# Fitting a minibinder to a pyridoxamine 5'-phosphate oxidase domain

An exposed strand edge needs hydrogen-bond partners, a hydrophobic patch needs cover, and a charged loop needs polar company. This site, on a pyridoxamine 5'-phosphate oxidase N-terminal domain-containing protein, presents all three to an 82-residue minibinder.

Target sequence: MAKMSKEVMDMFNDQSASKILATLDEKGTVNLAPKGTLSAIDEETIVFADIFGSKTNKNLEKTKKATALSFKFPPAGYQVKGTFQGFQTSGPLFDQFAKNVKEKMKLDVKGVGTIKVEEVFTVNPRDAAKK

Starting binder: GIYIDLDDLDDMAFSPKYSKEFKKAMFDAIKKNKDFFKKEYGVTFNIDESKNISITLDDGIEDINAMIALAMLINLARKQLQ

Predicted complex (target, then binder):
């Protein structure tokens, strides 16, 4: 299992980066959700806030598969793939994260989701743009 | 297809102060940049009658292009709100 380097963690913790969470349903259909709260708390763990509850949550509970992208312009970014570990609704991680989100976004957090990082990729938009 | 869940957006720009304006900025950016997304990434954003967004990929284009294109769309929408 790969771990995130400091550069990868810094990209996920950069608030100017665009953050996307991809999930799969049981049929393999991809759902994308912009998740600005995606953050790295250590070399193996991505966290995000559950604020609105949605199809993303259903997919995560059913299939456990998660892919996160953090991407900046000029184009550079990282993709991580891993396994959803569940939502926390109390405890130190929840309290700290919920406080930060409330202060910065003025939103209440229902839960904090965690993803155990298993793979890390550098994203090159030049290769993605080719036909 | 690939679906985008606009009801599950927790971007920093989606605070209560900006959420309606951010969604409008995303729709505007989709319309303005349609040819760019198709030409450069093989990505078409589709907006249905209920204001749901989905993505169609050209043949041979991988899911990562959809994620990159959505990241670009968010960046464009953020710049519009500044």
């Amino acid at each position: 299992m790969a771990k995130m380097s400091k550069e990868v963690m810094d990209m996920f913790n950069d608030q100017s980066a665009s953050k996307i969470l991809a999930t799969l349903d049981e049929k393999g259909t991809v759902n994308l959700a912009p998740k600005g709260t995606l953050s790295a708390i250590d070399e193996e763990t991505i966290v995000f806030a559950d604020i609105f509850g949605s199809k993303t949550n259903k997919n995560l509970e059913k299939t456990k598969k998660a892919t996160a992208l953090s991407f900046k312009f000029p184009p550079a970014g990282y993709q991580v793939k891993g396994t959803f570990q569940g939502f926390q609704t109390s405890g130190p991680l929840f309290d700290q994260f919920a406080k930060n989100v409330k202060e910065k976004m003025k939103l209440d957090v229902k839960g904090v989701g965690t993803i155990k990082v298993e793979e890390v990729f550098t994203v090159n938009p030049r290769d993605a743009a080719k036909k | 297809g690939i679906y985008i869940d606009l009801d599950d957006l927790d971007d920093m720009a989606f605070s209560p102060k900006y959420s309606k304006e951010f969604k409008k900025a995303m729709f505007d950016a989709i319309k303005k940049n349609k040819d760019f997304f198709k030409k450069e990434y093989g990505v078409t954003f589709n907006i249905d009658e209920s204001k749901n967004i989905s993505i169609t990929l050209d043949d041979g284009i991988e899911d990562i292009n959809a994620m990159i294109a959505l990241a670009m769309l968010i960046n464009l929408a953020r710049k519009q709100l500044q």

The structures and binding effects described here may be plausible, but they are computed, not measured.

The binder's first strand pairs with target Val30 and Leu32, the following loop runs past target Pro34 and Lys35, and its second helix covers a largely hydrophobic face. Each candidate is built from, and compared with, the best design so far, called the template.

## The strand edge and the hydrophobic face

The first candidate carries Tyr3Glu/Asp11Glu. Binder Tyr3 rests against target Thr29 and makes backbone hydrogen bonds to Val30 and Leu32, while Asp11 only grazes target Gly36 and Met105. The pair is predicted to be neutral, and the template stays. Glu3 loses the strand bonds while Glu11 reaches target Lys35 and Ile51, so a loss and a gain may cancel.

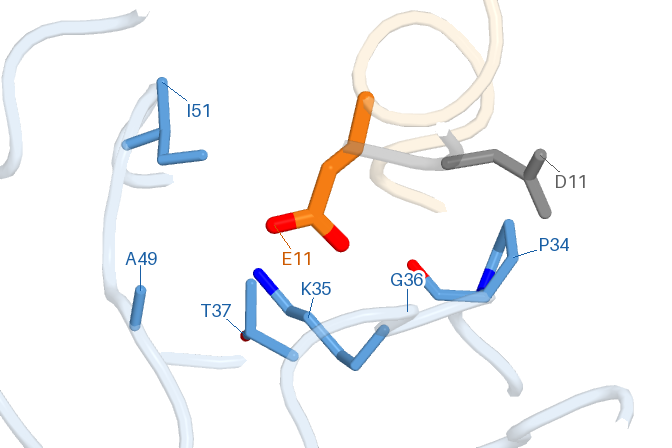
Asp11Glu near target Lys35 and Ile51, with the old binder overlaid on the new pose; old side chains are gray, new ones orange and target residues blue. Only one of the repeated predictions is pictured each time, with dashes for its possible hydrogen bonds; the text follows the consensus of the predictions, so the two can differ.

Ile68Met alters a second-helix residue that touches target Phe71 and Val123. This candidate ranks higher and becomes the template. Methionine keeps both contacts and adds target Asn124 and Pro125, probably because its longer, flexible chain reaches farther across the surface. Elsewhere, binder Gly1 gains a backbone bond to target Val30, while binder Asn65 lets go of target Ala128.

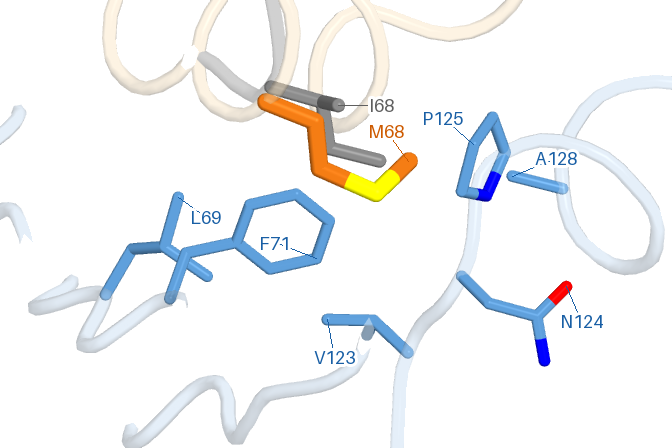
Ile68Met among target Phe71, Val123, Asn124 and Pro125.

Tyr3Glu now appears alone, removing the ring beside target Thr29. It is expected to be a weaker binder and is dropped. Glu3 keeps the strand bonds this time and even forms a salt bridge with target Lys55, but Gly1's new bond disappears. Tyrosine may steady the strand's end better, and an exposed salt bridge often earns little in water.

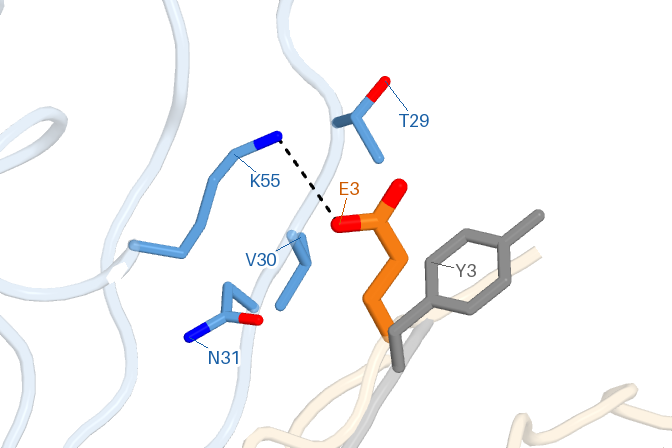
Tyr3Glu with target Thr29, Val30, Asn31 and Lys55.

Next door, Ile2Leu changes the side chain lying against target Val30 and Leu32. By the model, the result is less likely to bind, so isoleucine stays. Leucine touches the same residues, which leaves the contacts uninformative; isoleucine's greater preference for strands is one possible explanation.

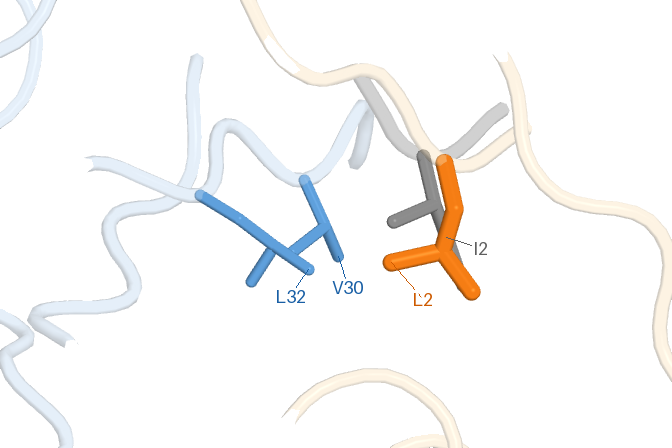
Ile2Leu beside target Val30 and Leu32.

Asp5Glu/Met67Val changes two well-connected residues. Binder Asp5 hydrogen-bonds to target Asn31, Ser54, Thr56 and the Leu32 backbone, and binder Met67 nestles among target Ile20, Ala22, Thr67 and Leu69. The combination is predicted to be severely damaging and is discarded. Glu5 loses those bonds and merely touches target Lys55, while Val67 meets target Leu32 but no longer reaches Ala22 or Thr67. Disturbed polar geometry, an underfilled pocket or both could be responsible.

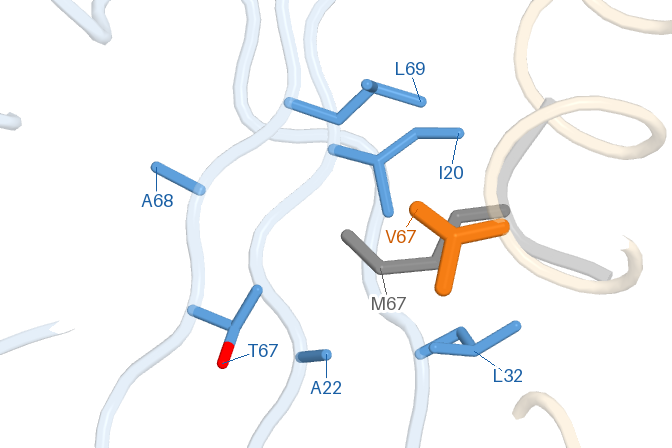
Met67Val amid target Ile20, Ala22, Leu32, Thr67 and Leu69.

Met72Phe/Asn75His replaces two helix residues that both contact target Phe73. The pair is predicted to be beneficial and joins the template. Both new rings still meet Phe73, and binder Met68 adds target Leu69. Aromatic packing may help, though neither substitution can be credited separately.

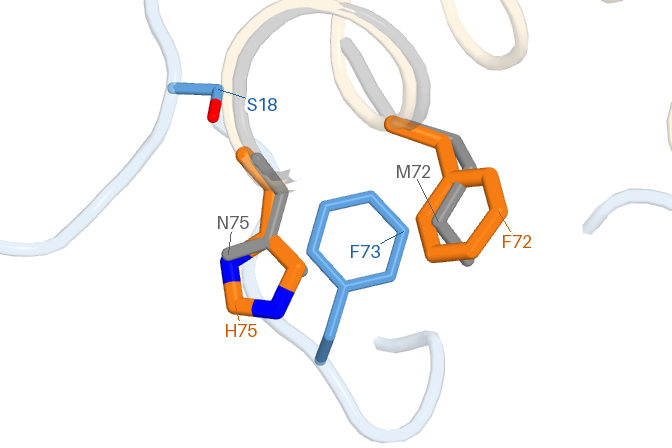
Met72Phe/Asn75His with target Ser18 and Phe73.

## The strand pairing and the loop around Pro34

Tyr3Pro puts proline where tyrosine touches target Thr29 and pairs with Val30 and Leu32. It ranks lower, and the template stands. The Leu32 bond survives, but the Thr29 contact goes, as do the Val30 bonds from both position 3 and Gly1. Proline has no backbone NH to donate, which likely frays the pairing.

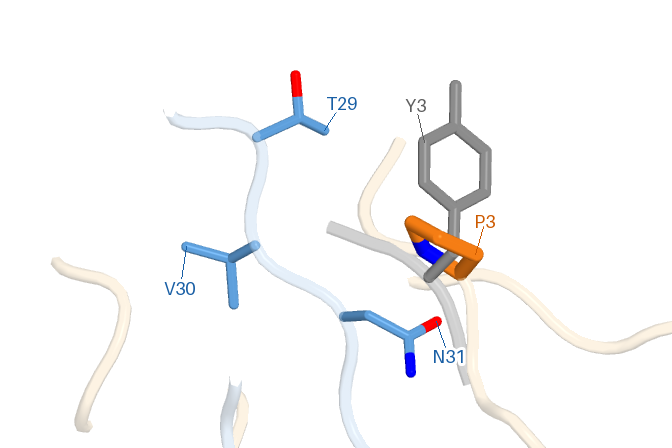
Tyr3Pro opposite target Thr29, Val30 and Asn31.

In Lys17Trp/Ile74Tyr, the original lysine has no lasting contact with the target, and the isoleucine touches target Pro34. This candidate is expected to bind more weakly and is set aside. Trp17 finds no partner, and Tyr74 adds target Ser18. Meanwhile, binder Asp5 and Asp10 lose bonds to target Asn31 and Pro34, respectively, so the added bulk may displace the binder's loop.

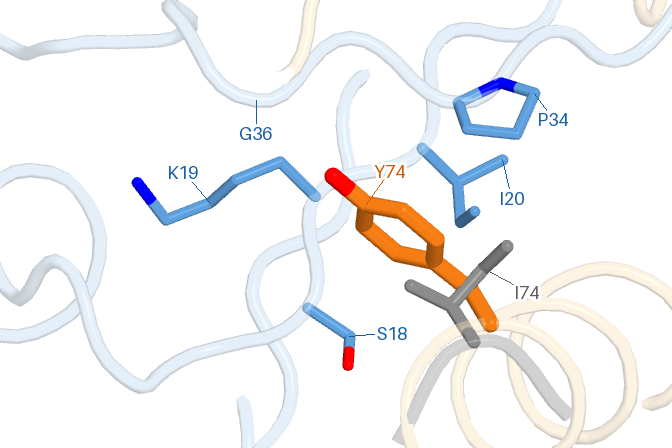
Ile74Tyr near target Ser18, Ile20 and Pro34.

Ile4Thr/Asp5Glu/Asp11Ala/Glu40Lys comes next. Binder Ile4 and Asp11 only skim the target, Asp5 bonds to target Asn31 and Leu32, and Glu40 forms a salt bridge with target Arg126. The set is predicted to be strongly deleterious and is not kept. Thr4 and Ala11 remain peripheral, and Lys40 trades the salt bridge for contact with target Pro125. Glu5 adds bonds to target Lys55 and Thr56, yet binder Gly1 and Asp10 lose backbone bonds. Both candidates containing Asp5Glu fare much worse, which casts suspicion on the longer acid without isolating it.

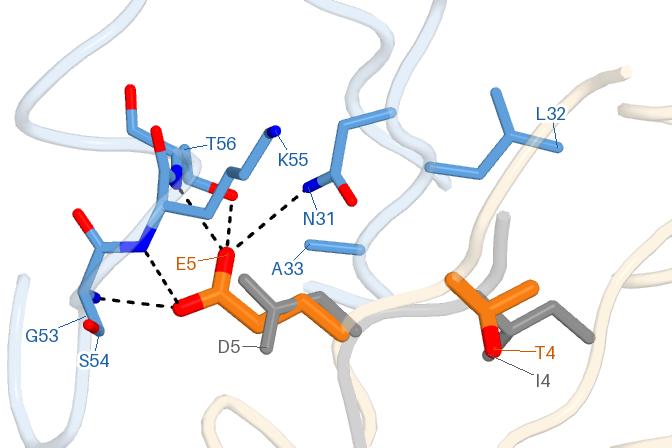
Ile4Thr/Asp5Glu beside target Asn31, Leu32, Lys55 and Thr56.

Another candidate combines Ile4Val/Leu9Met/Met12Gly/Phe27Tyr. Binder Ile4 brushes target Leu32, Leu9 touches Pro34, Met12 lies against Gly36, Thr37 and Lys104, and Phe27 makes no regular contact. The model rates it more likely to bind, and all four substitutions carry forward. Val4, Met9 and Tyr27 behave like their predecessors. Gly12 gives up most of methionine's contact, while binder Asp10 gains a hydrogen bond to target Thr37. Glycine may give the loop room to settle, though its share of the gain is unknown.

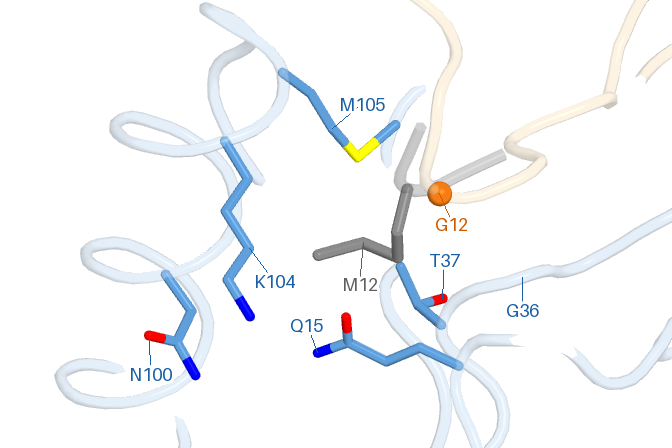
Met12Gly near target Gly36, Thr37, Lys104 and Met105.

## The interface margins and the Lys35 loop

Ala13Phe/Lys17Glu changes two binder residues without persistent target contacts. It is predicted to be tolerated, with no gain to justify a new template. Neither replacement engages the target, which probably explains why the added ring and reversed charge matter so little.

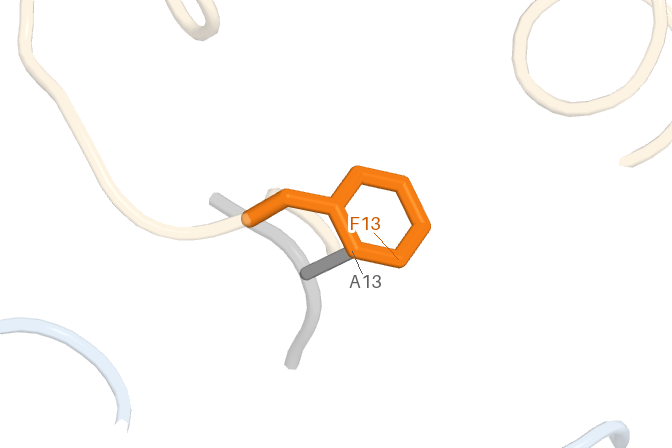
Ala13Phe, with no target residue close enough to draw.

Tyr3Pro returns on the updated template, again replacing the tyrosine that meets target Thr29, Val30 and Leu32. The substitution is predicted to be damaging and is left behind. Both Val30 pairings vanish as before, and binder Asp5 swaps target Asn31 for Ser54. The changes in the loop evidently do not compensate for the shortened pairing.

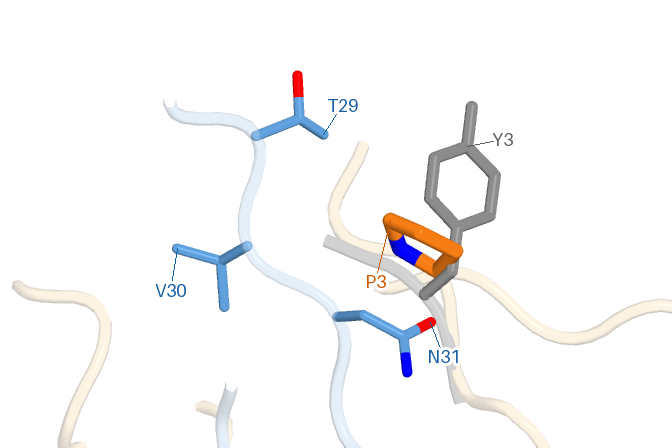
Tyr3Pro alongside target Thr29, Val30 and Asn31.

Met9Leu/Asp10Leu/Asn65Gly/Ala71Arg spans loop and helix. Binder Met9 touches target Pro34, while Asp10 makes backbone bonds to Pro34 and Gly36, a salt bridge to Lys35 and hydrogen bonds to Thr37. Binder Asn65 grazes target Pro125, and Ala71 meets target Ser18 and Phe71. This candidate ranks far lower and goes no further. Leu9 and Arg71 keep their partners and Gly65 has none, but Leu10 exchanges the whole polar network for contact with target Phe52. That loss is a plausible cause, although glycine could also loosen the helix and arginine could crowd the interface.

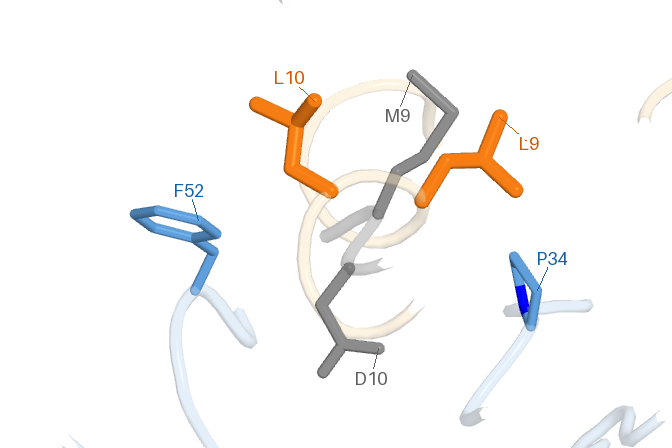
Met9Leu/Asp10Leu near target Pro34 and Phe52, with the old binder overlaid on the new pose.

## Around Phe73, Val30 and Pro34

Phe72Gln removes a binder ring that rests against target Phe73. Its predicted effect is neutral, so phenylalanine remains. Glutamine maintains the contact, suggesting that position 72 need not be aromatic and that the earlier paired gain may owe something to His75.

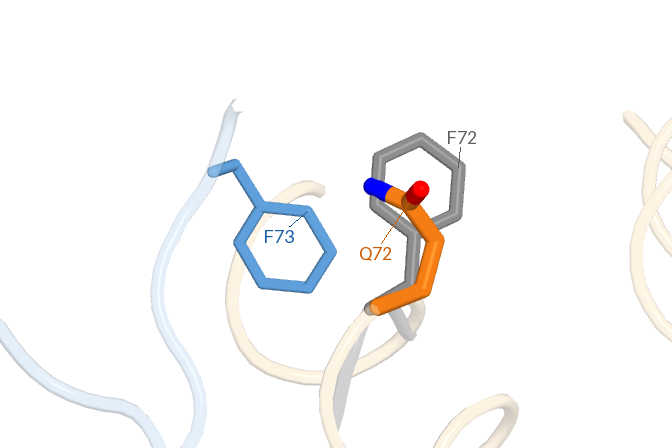
Phe72Gln beside target Phe73.

Tyr3Pro/Ile74Val alters both the strand residue facing target Thr29, Val30 and Leu32 and the helix residue touching target Pro34. It is expected to be a weaker binder and is not adopted. Val74 retains Pro34 and adds target Ser18, while the Val30 bonds disappear once more. Proline alone could account for this, leaving valine's effect unclear.

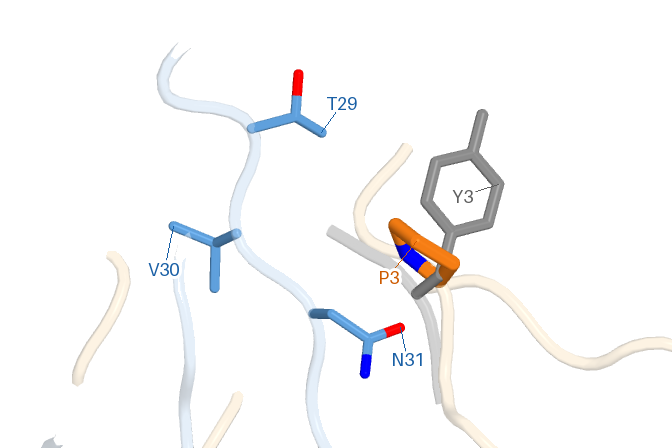
Tyr3Pro across from target Thr29, Val30 and Asn31.

Asp10Ser shortens the binder residue whose polar network spans target Pro34 through Thr37. It ranks about level with the template, which is retained. Serine loses the Lys35 salt bridge and the Thr37 bonds but preserves the backbone bonds to Pro34 and Gly36, and it touches target Phe52. Leu10 had lost those backbone bonds too, so the loop's shape may matter more than this residue's charge.

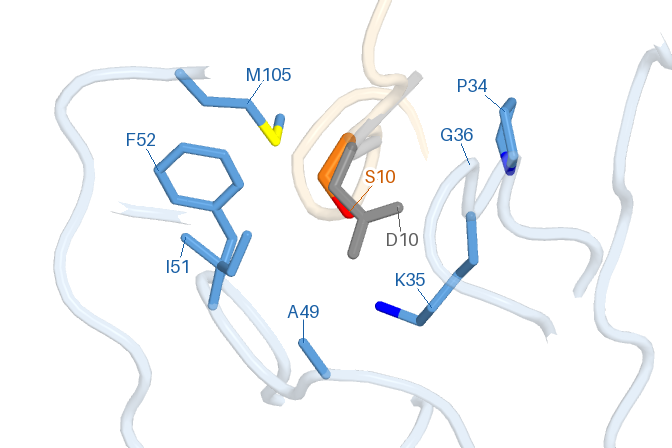
Asp10Ser near target Pro34, Lys35, Gly36 and Phe52.

## The assembled interface

The best design carries Ile4Val/Leu9Met/Met12Gly/Phe27Tyr/Ile68Met/Met72Phe/Asn75His. It ranks far higher than the starting binder, and its interface is predicted with confidence.

Final binder: GIYVDLDDMDDGAFSPKYSKEFKKAMYDAIKKNKDFFKKEYGVTFNIDESKNISITLDDGIEDINAMMALAFLIHLARKQLQ

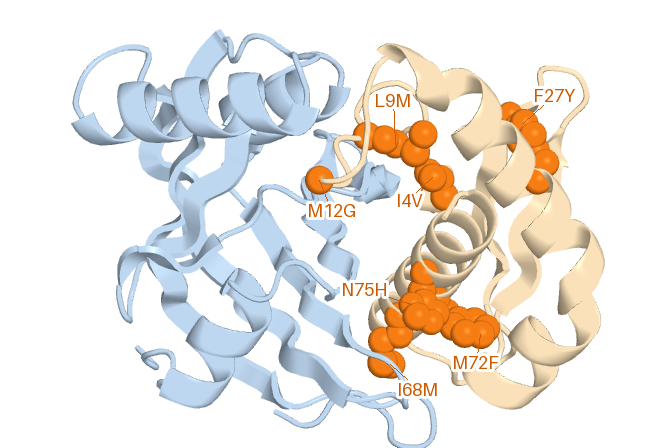
The final complex, with the target pale blue, the binder pale orange and side chains that differ from the start as orange spheres.

The predictions favor an intact strand against target Val30 and Leu32, with branched Ile2 and aromatic Tyr3 on the binder. Leucine at position 2 and proline at 3 rank lower, as does glutamate at 3 on its own. In the loop, they favor a short acid at 5 and a small polar residue at 10, aspartate or serine, that keeps the backbone bonded to target Pro34 and Gly36.

On the helix, the model prefers long, flexible hydrophobic side chains: Met68 reaching across target Phe71, Val123 and Pro125 and, on less direct evidence, Met67 beside target Ile20 and Leu69. His75 with either phenylalanine or glutamine at 72 suits target Phe73, and positions 13 and 17 appear to have some latitude. Glu5, Leu10, Lys40, Gly65, Val67, Arg71 and Tyr74 warrant caution, though each appears only in lower-ranked combinations. Above all, the predictions favor filling the hydrophobic face while leaving the backbone hydrogen bonds in place.